A glutamate on a strand of the target, beside a helix bearing tryptophan and leucine, places a negative charge at the edge of a largely nonpolar patch. The target is a DUF1508 domain-containing protein from Pseudonocardiaceae, and the binder is a 116-residue nanobody.

Target sequence: MAMLVYLHKEEETAASVRYRFHTDGGAERFLVLDKTSETIQPDDGNRDGVFRAAAGKLAKAWLSTHQAPDRLVHQS

Starting nanobody: QLQLVESGGGLVQAGGSMRLSCAASGTLIPAAMGWHRQAPGKQRELVAKIYGGSTYYDDSVKGRFTISRDNTKNTVYLQMNSLKVEDTAVYYCAAIVDMLNGLTYWGQGTQVTVSS

Folding the sequences together gives this model.
């Protein structure tokens, strides 16, 4: 079954990037990329499939370019 | 799990060259590998990272250092040319398995000392 997860950059500092992420019609959630530790954490602590899809897309972009894109879309 | 074995450090004159090696062994395959360094009294900083075919370098080492990875094994190299006294540090190999769970493995470190 196809799933679309959207990410939108909310804020970026020298140390971290905060994204808003959601599915179509789903609740908006947040995650933070820590640039120093190179980790991605959900604000709500819920590491479900939607989080893993969003964070996985962001992780690939970050590891590939060392940059945090303004917008990302995961499609599975 | 994953074990990292660093080699190649030592003493070198300024302007010289040195090559560091890091062999990864175990059942996990890291997504990214790289080198960090820590000079006395300073925080550990990223020097170079390789992920697939993409590379990243800190501005302080661009044009002097080259990271590469052996595609047939999980071994990463750091070729350091035109070394400066400021490059003196303990160099740590790092392997990122999973950014989502913070799963990163570190080597024990190898000392690089650049004398003037």
């Amino acid at each position: 079954m196809a799933m679309l997860v959207y990410l939108h950059k909310e804020e970026e500092t020298a140390a971290s990037v905060r994204y808003r992420f959601h599915t179509d019609g789903g609740a908006e959630r947040f995650l933070v990329l820590d640039k120093t530790s190179e980790t991605i954490q959900p604000d709500d602590g819920n590491r479900d499939g939607v989080f893993r899809a969003a964070a996985g897309k962001l992780a690939k972009a970050w590891l590939s370019t060392h940059q945090a894109p303004d917008r990302l879309v995961h499609q599975s | 799990q994953l074990q990292l074995v660093e080699s190649g450090g030592g003493l070198v004159q300024a302007g010289g060259s040195m090559r560091l090696s890091c062999a990864a062994s175990g059942t996990l395959i890291p997504a990214a590998m790289g080198w960090h360094r820590q000079a006395p009294g300073k925080q550990r900083e990223l020097v170079a990272k390789i992920y697939g075919g993409s590379t990243y370098y800190d501005d302080s080492v661009k044009g002097r250092f080259t990271i590469s990875r052996d595609n047939t094994k999980n071994t990463v190299y750091l070729q350091m040319n035109s070394l400066k006294v400021e490059d003196t540090a303990v160099y740590y190999c790092a392997a990122i398995v999973d950014m989502l769970n913070g799963l990163t493995y570190w080597g024990q470190g190898t000392q690089v000392t650049v004398s003037s």

All structures here are computed, and each change in binding is a model's estimate from the predicted interface, not a measurement. Residues are numbered sequentially along each chain, without an antibody numbering scheme.

In the starting binder's CDR3, Met99 lies between the target's strand and helix, Leu100 rests further along that helix, and Ile96 leans on the glutamate, Glu38. In CDR2, Lys49 forms a salt bridge with target Glu38 and a hydrogen bond to target His66, while Tyr51, Ser54 and Tyr56 cover the target from Leu63 to His66.

## Mutant 1: position 99

Changing the binder's Met99 to Leu is predicted to weaken binding greatly. Methionine fits against target Glu38, Ile40, Ala59, Trp62 and Leu63. Leucine keeps the backbone hydrogen bond to Ile40 but packs only against Glu38 and Leu63, and binder Ser54 loses its hydrogen bond to the backbone of target Ser64. The shorter, branched side chain probably fills this hollow less well.

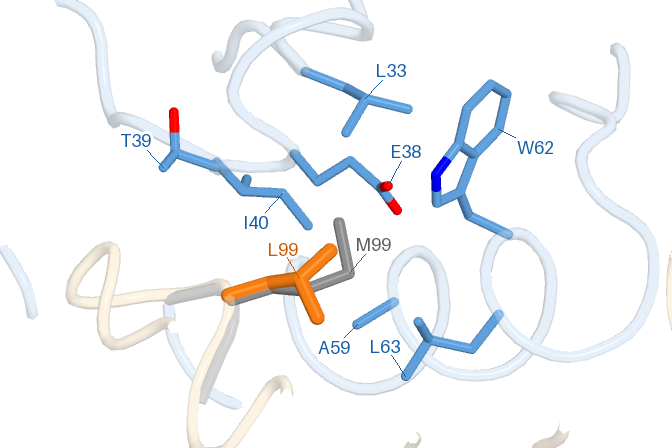
Met99 to Leu, with the old side chain gray, the new one orange, and target residues including Ile40, Trp62 and Leu63 blue. Only one of the repeated predictions is pictured each time, with dashes for its possible hydrogen bonds; the text follows the consensus of the predictions, so the two can differ.

## Mutant 2: position 56

Tyr56 to Asp, in CDR2, comes out far behind the start in the prediction. The tyrosine lies against target His66, whereas the aspartate mutant cannot be placed reliably on the target. A carboxylate may be costly to bring against this part of the surface, though there are no dependable contacts to confirm it.

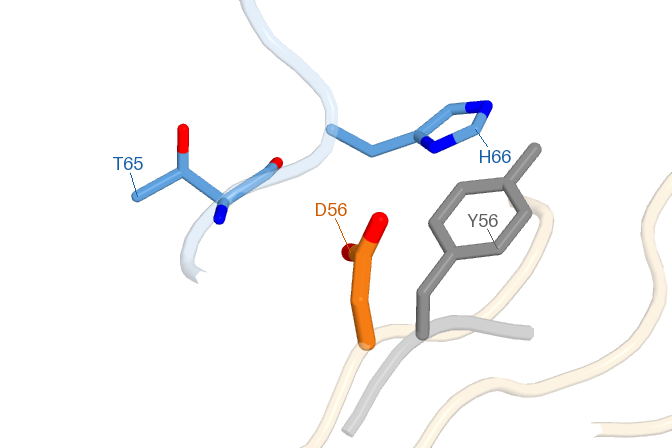
Tyr56 to Asp, beside target Thr65 and His66.

## Mutant 3: position 99

With Met99 to Asn, the nanobody is expected to be a much weaker binder than the start. The model finds no trustworthy arrangement for the complex. A short, polar amide is presumably a poor substitute for methionine among the target's nonpolar Ile40, Ala59, Trp62 and Leu63.

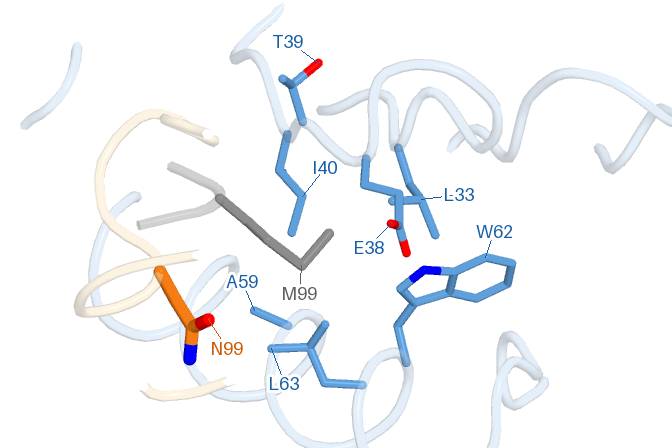
Met99 to Asn, laid onto the earlier design's pose, with target Ile40, Trp62 and Leu63.

## Mutant 4: position 100

Leu100 to Val, in CDR3, leaves predicted binding about the same and is not kept. Valine gives up target Phe51 but retains Arg52, Ala55 and the backbone hydrogen bond to Arg47. Elsewhere, binder His36 gains a hydrogen bond to target Glu38, binder Leu46 and Ile96 meet target His66 and Leu63 respectively, and binder Ser54 loses its hydrogen bond. These gains and losses may cancel.

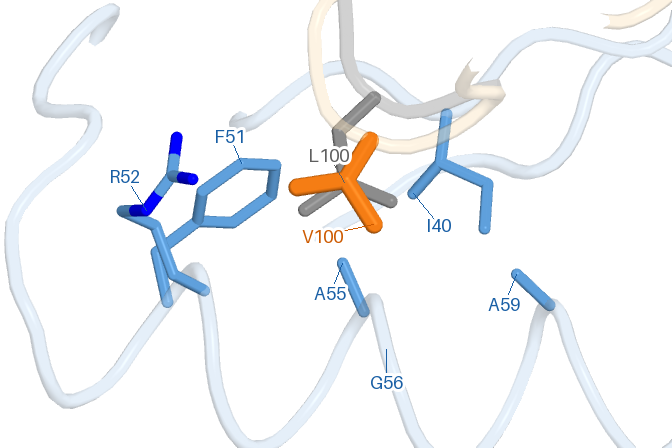
Leu100 to Val, near target Phe51, Arg52 and Ala55.

## Mutant 5: position 100

Leu100 to Phe falls behind the start in the prediction. The backbone still bonds to target Arg47, but the ring settles on target Ala55 and Gly56, abandoning leucine's contacts with Phe51 and Arg52. It seems too bulky to sit where leucine does.

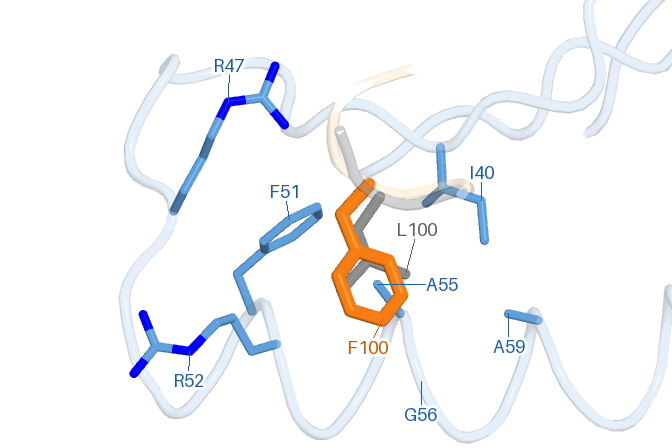
Leu100 to Phe, with target Phe51, Arg52, Ala55 and Gly56.

## Mutant 6: position 99

Met99 to Thr is predicted to weaken binding severely, so the start remains the running best. Where methionine spans from target Ile40 to Trp62, threonine leaves the binder's placement uncertain. Being short, polar and branched near the backbone, it likely lacks both the reach and the nonpolar surface needed.

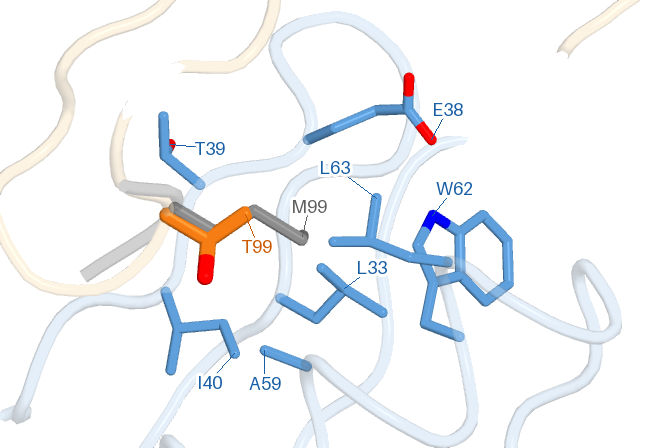
Met99 to Thr, among target Ile40, Ala59, Trp62 and Leu63.

## Mutant 7: position 52

Gly52 to Glu comes out ahead in the prediction and becomes the running best. This CDR2 position makes no lasting contact with the target before or after the edit, and binder Ser54 loses its hydrogen bond to target Ser64. The contacts do not explain the gain. An effect on loop shape or long-range electrostatics is possible.

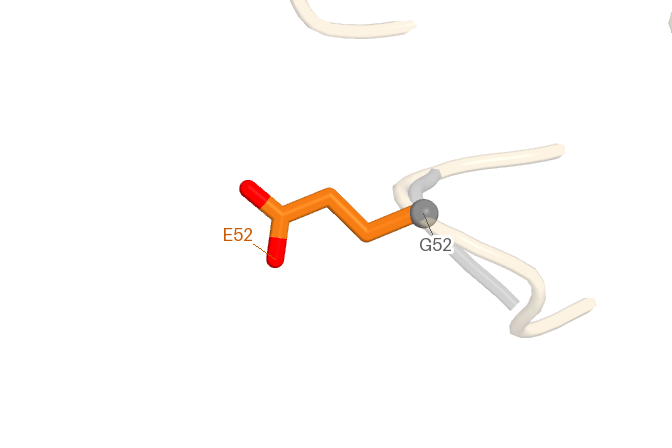
Gly52 to Glu, with no target residue close enough to draw.

## Mutant 8: position 98

Added to the Glu52 design, Asp98 to Ser is predicted to strengthen binding and is carried forward. Neither side chain touches the target consistently, so the cause is again unclear. Removing a negative charge next to binder Met99 might ease the approach of CDR3 to target Glu38.

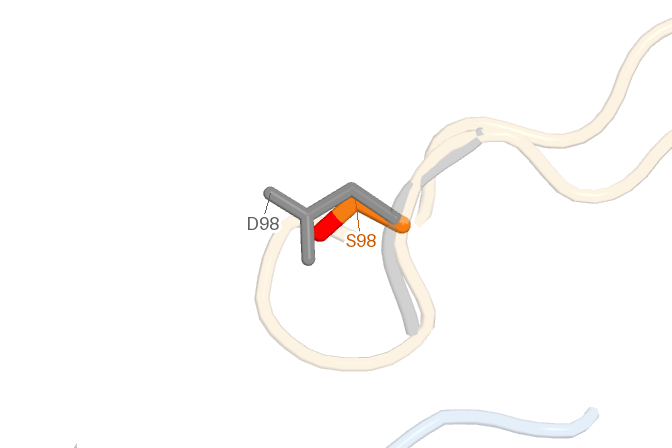
Asp98 to Ser, with no target residue in drawing range.

## Mutant 9: position 53

Gly53 to Thr makes no appreciable difference to predicted binding. Like glycine, threonine has no regular partner on the target, which suggests this CDR2 position has room to spare. The running best keeps Gly53.

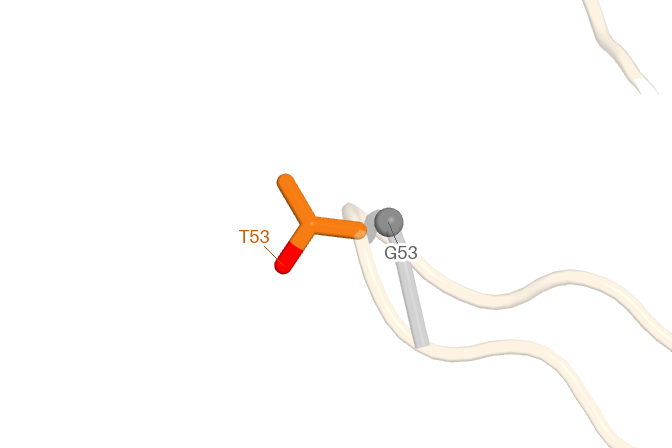
Gly53 to Thr, too far from the target for any of its residues to appear.

## Mutant 10: position 104

Thr104 to Lys is expected to give a stronger binder, and it joins Glu52 and Ser98 in the running best. Threonine at this CDR3 position only grazes target Ser37, while the longer, positive lysine forms a salt bridge with target Glu38. Binder Lys49 also gains packing against target Leu63 and His66 and a hydrogen bond to the backbone of Trp62. The new charge pair is the likely cause, perhaps helped by this closer fit.

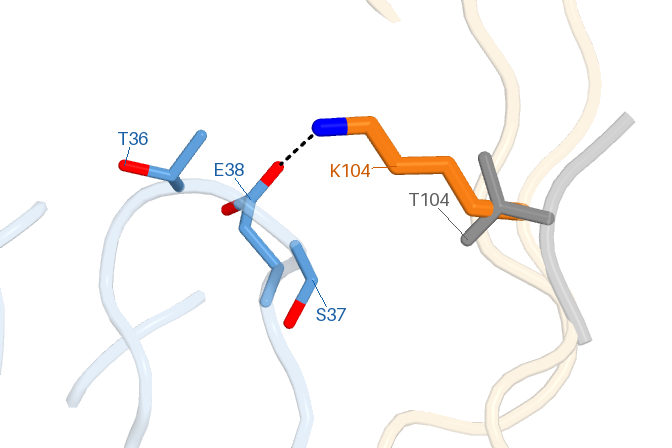
Thr104 to Lys, beside target Thr36, Ser37 and Glu38.

## Mutant 11: position 32

Ala32 to Tyr, in CDR1, lands far behind the running best in the prediction. Alanine already touches target Leu63, and tyrosine does so without finding any new partner. The contacts alone do not account for the loss, but a large ring may crowd a space suited to a methyl group.

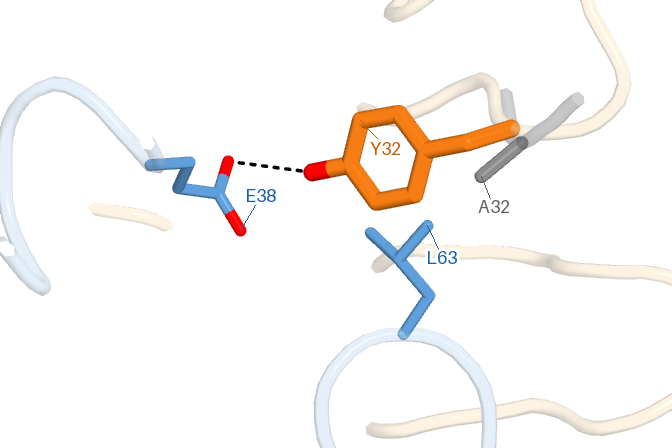
Ala32 to Tyr, with target Glu38 and Leu63.

## Mutant 12: position 32

Ala32 to Lys is predicted to weaken binding sharply. Lysine keeps the contact with target Leu63 and even adds a salt bridge to target Glu38. That glutamate already pairs with binder Lys49 and Lys104, so more positive charge may bring little. Taken with the tyrosine result, this points to a size limit.

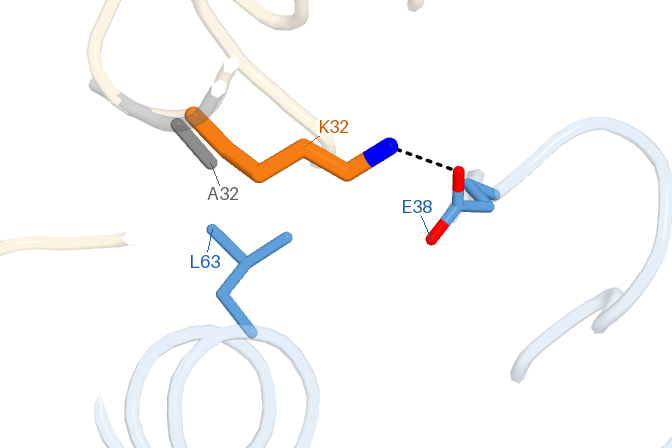
Ala32 to Lys, next to target Glu38 and Leu63.

## Mutant 13: position 99

Met99 to Leu, now made on the running best, comes out behind in the prediction. Leucine holds target Glu38, Ile40, Ala59 and Leu63 along with the backbone hydrogen bond, and binder Lys104 gains packing against Glu38. It misses target Leu33 and Trp62, which methionine reaches in this design. The loss is milder than in mutant 1, possibly because more of the packing survives.

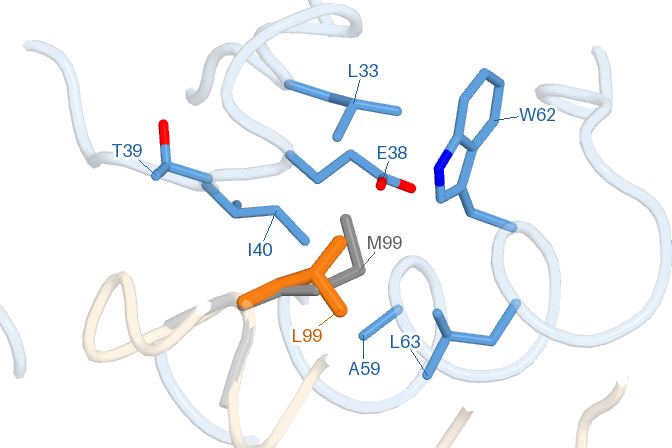
Met99 to Leu, among target Leu33, Ile40, Trp62 and Leu63.

## Mutant 14: position 96

Ile96 to Arg, in CDR3, is expected to make a far weaker binder. Arginine lies against target Glu38 as isoleucine does and adds a hydrogen bond to the backbone of target Ser37. However, binder Leu46 leaves target His66, and binder Lys49 loses its hold on target Trp62 and Leu63. The long, charged side chain appears to disturb the fit around it.

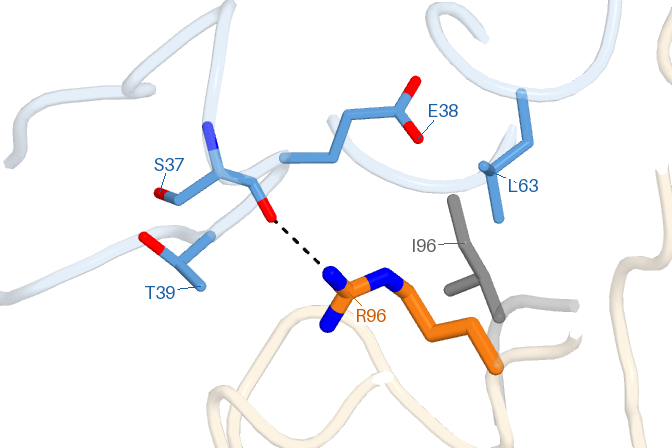
Ile96 to Arg, with target Ser37, Glu38, Thr39 and Leu63.

## Mutant 15: position 104

Lys104 to Arg is about level with the running best in the prediction, so lysine stays. Arginine preserves the salt bridge to target Glu38, rests against target Ser37, and hydrogen-bonds to the backbone of Thr36 and Ser37. Binder Lys49 meanwhile loses its bond to target Trp62. The shared positive charge seems to matter more than the added hydrogen bonds.

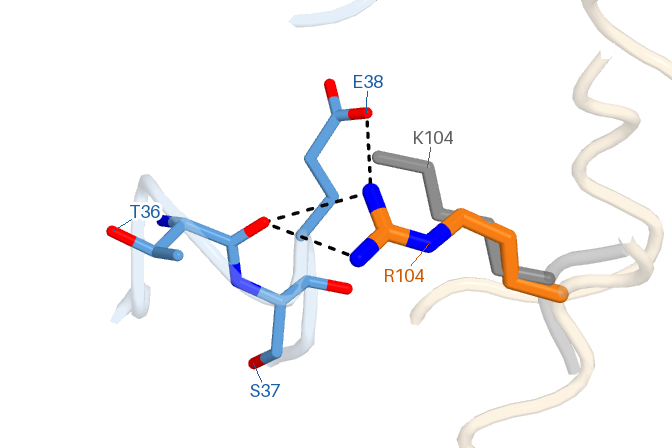
Lys104 to Arg, beside target Thr36, Ser37 and Glu38.

## Mutant 16: position 100

Leu100 to Trp brings a large drop in predicted binding. The indole touches target Phe51, Ala55 and Gly56, but leucine's contact with Arg52 and the backbone hydrogen bond to Arg47 are gone. With valine tolerated and phenylalanine disfavored on the starting design, excess bulk is the likely problem.

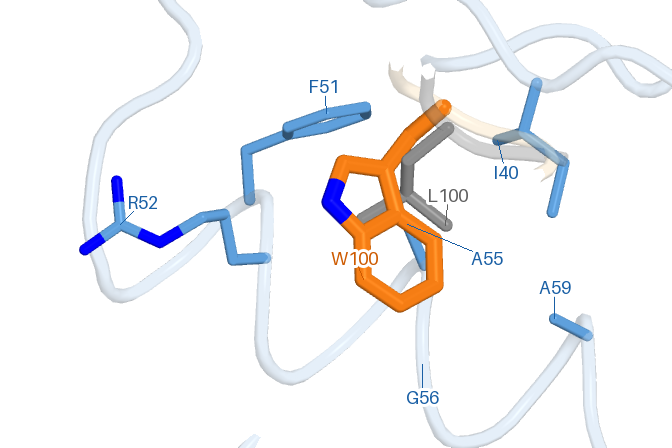
Leu100 to Trp, near target Phe51, Arg52, Ala55 and Gly56.

## Mutant 17: position 56

After Tyr56 to Thr, predicted binding is essentially unchanged, and the edit is not kept. In place of the ring's packing against target His66, threonine only brushes Ser64, Thr65 and His66, while binder Lys104 gains packing against target Glu38. The ring looks dispensable here. Aspartate's earlier loss may therefore reflect its charge, although that edit is on a different background.

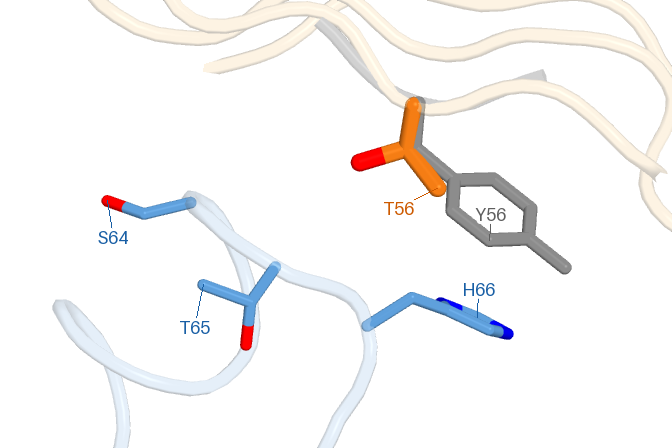
Tyr56 to Thr, with target Ser64, Thr65 and His66.

## Mutant 18: position 96

Ile96 to Leu is predicted to weaken binding. Leucine stays on target Glu38 and now reaches target Leu63, but binder Ala32 and Lys49 lose their contact with Leu63, and Lys49 also loses its hydrogen bond to target Trp62. Moving the side chain's branch outward seems to win a contact by displacing its neighbours.

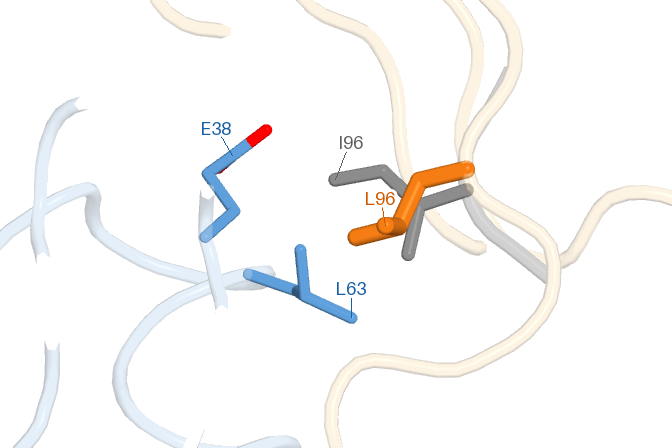
Ile96 to Leu, next to target Glu38 and Leu63.

## The overall best

The best design is mutant 10, which carries Gly52 to Glu, Asp98 to Ser and Thr104 to Lys. It comes out far ahead of the start in the prediction, and its interface is modelled with confidence.

Final nanobody: QLQLVESGGGLVQAGGSMRLSCAASGTLIPAAMGWHRQAPGKQRELVAKIYEGSTYYDDSVKGRFTISRDNTKNTVYLQMNSLKVEDTAVYYCAAIVSMLNGLKYWGQGTQVTVSS

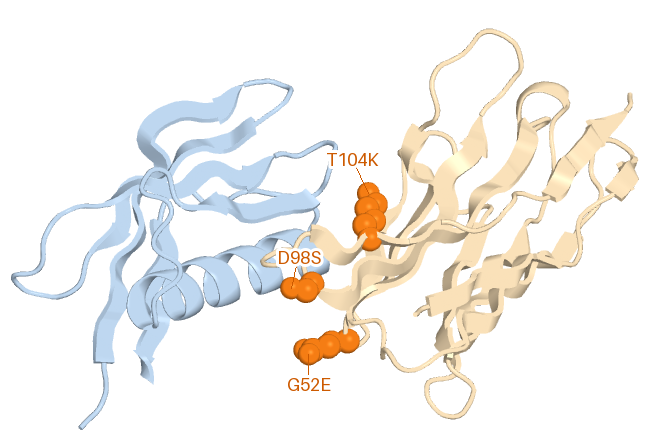
The final complex, with the target pale blue, the binder pale orange, and binder Glu52, Ser98 and Lys104 as orange spheres.

## What this target wants

The predictions favor a long, flexible, nonpolar side chain at binder position 99, where methionine fills the hollow lined by target Leu33, Ile40, Ala59, Trp62 and Leu63 and its backbone bonds to Ile40. They also favor positive charge around target Glu38, supplied by binder Lys49 (never varied here) and by lysine or arginine at 104. Nearby, the binder fares best with a small alanine at 32, isoleucine at 96, and leucine or valine at 100.

Glutamate at binder position 52 and serine at 98 are favored for reasons the contacts do not reveal, while 53 and 56 accept threonine. The predictions argue against branched or polar replacements at 99, aromatic rings at 100, large side chains at 32, aspartate at 56, and arginine or leucine at 96, where a new contact comes at the expense of existing ones.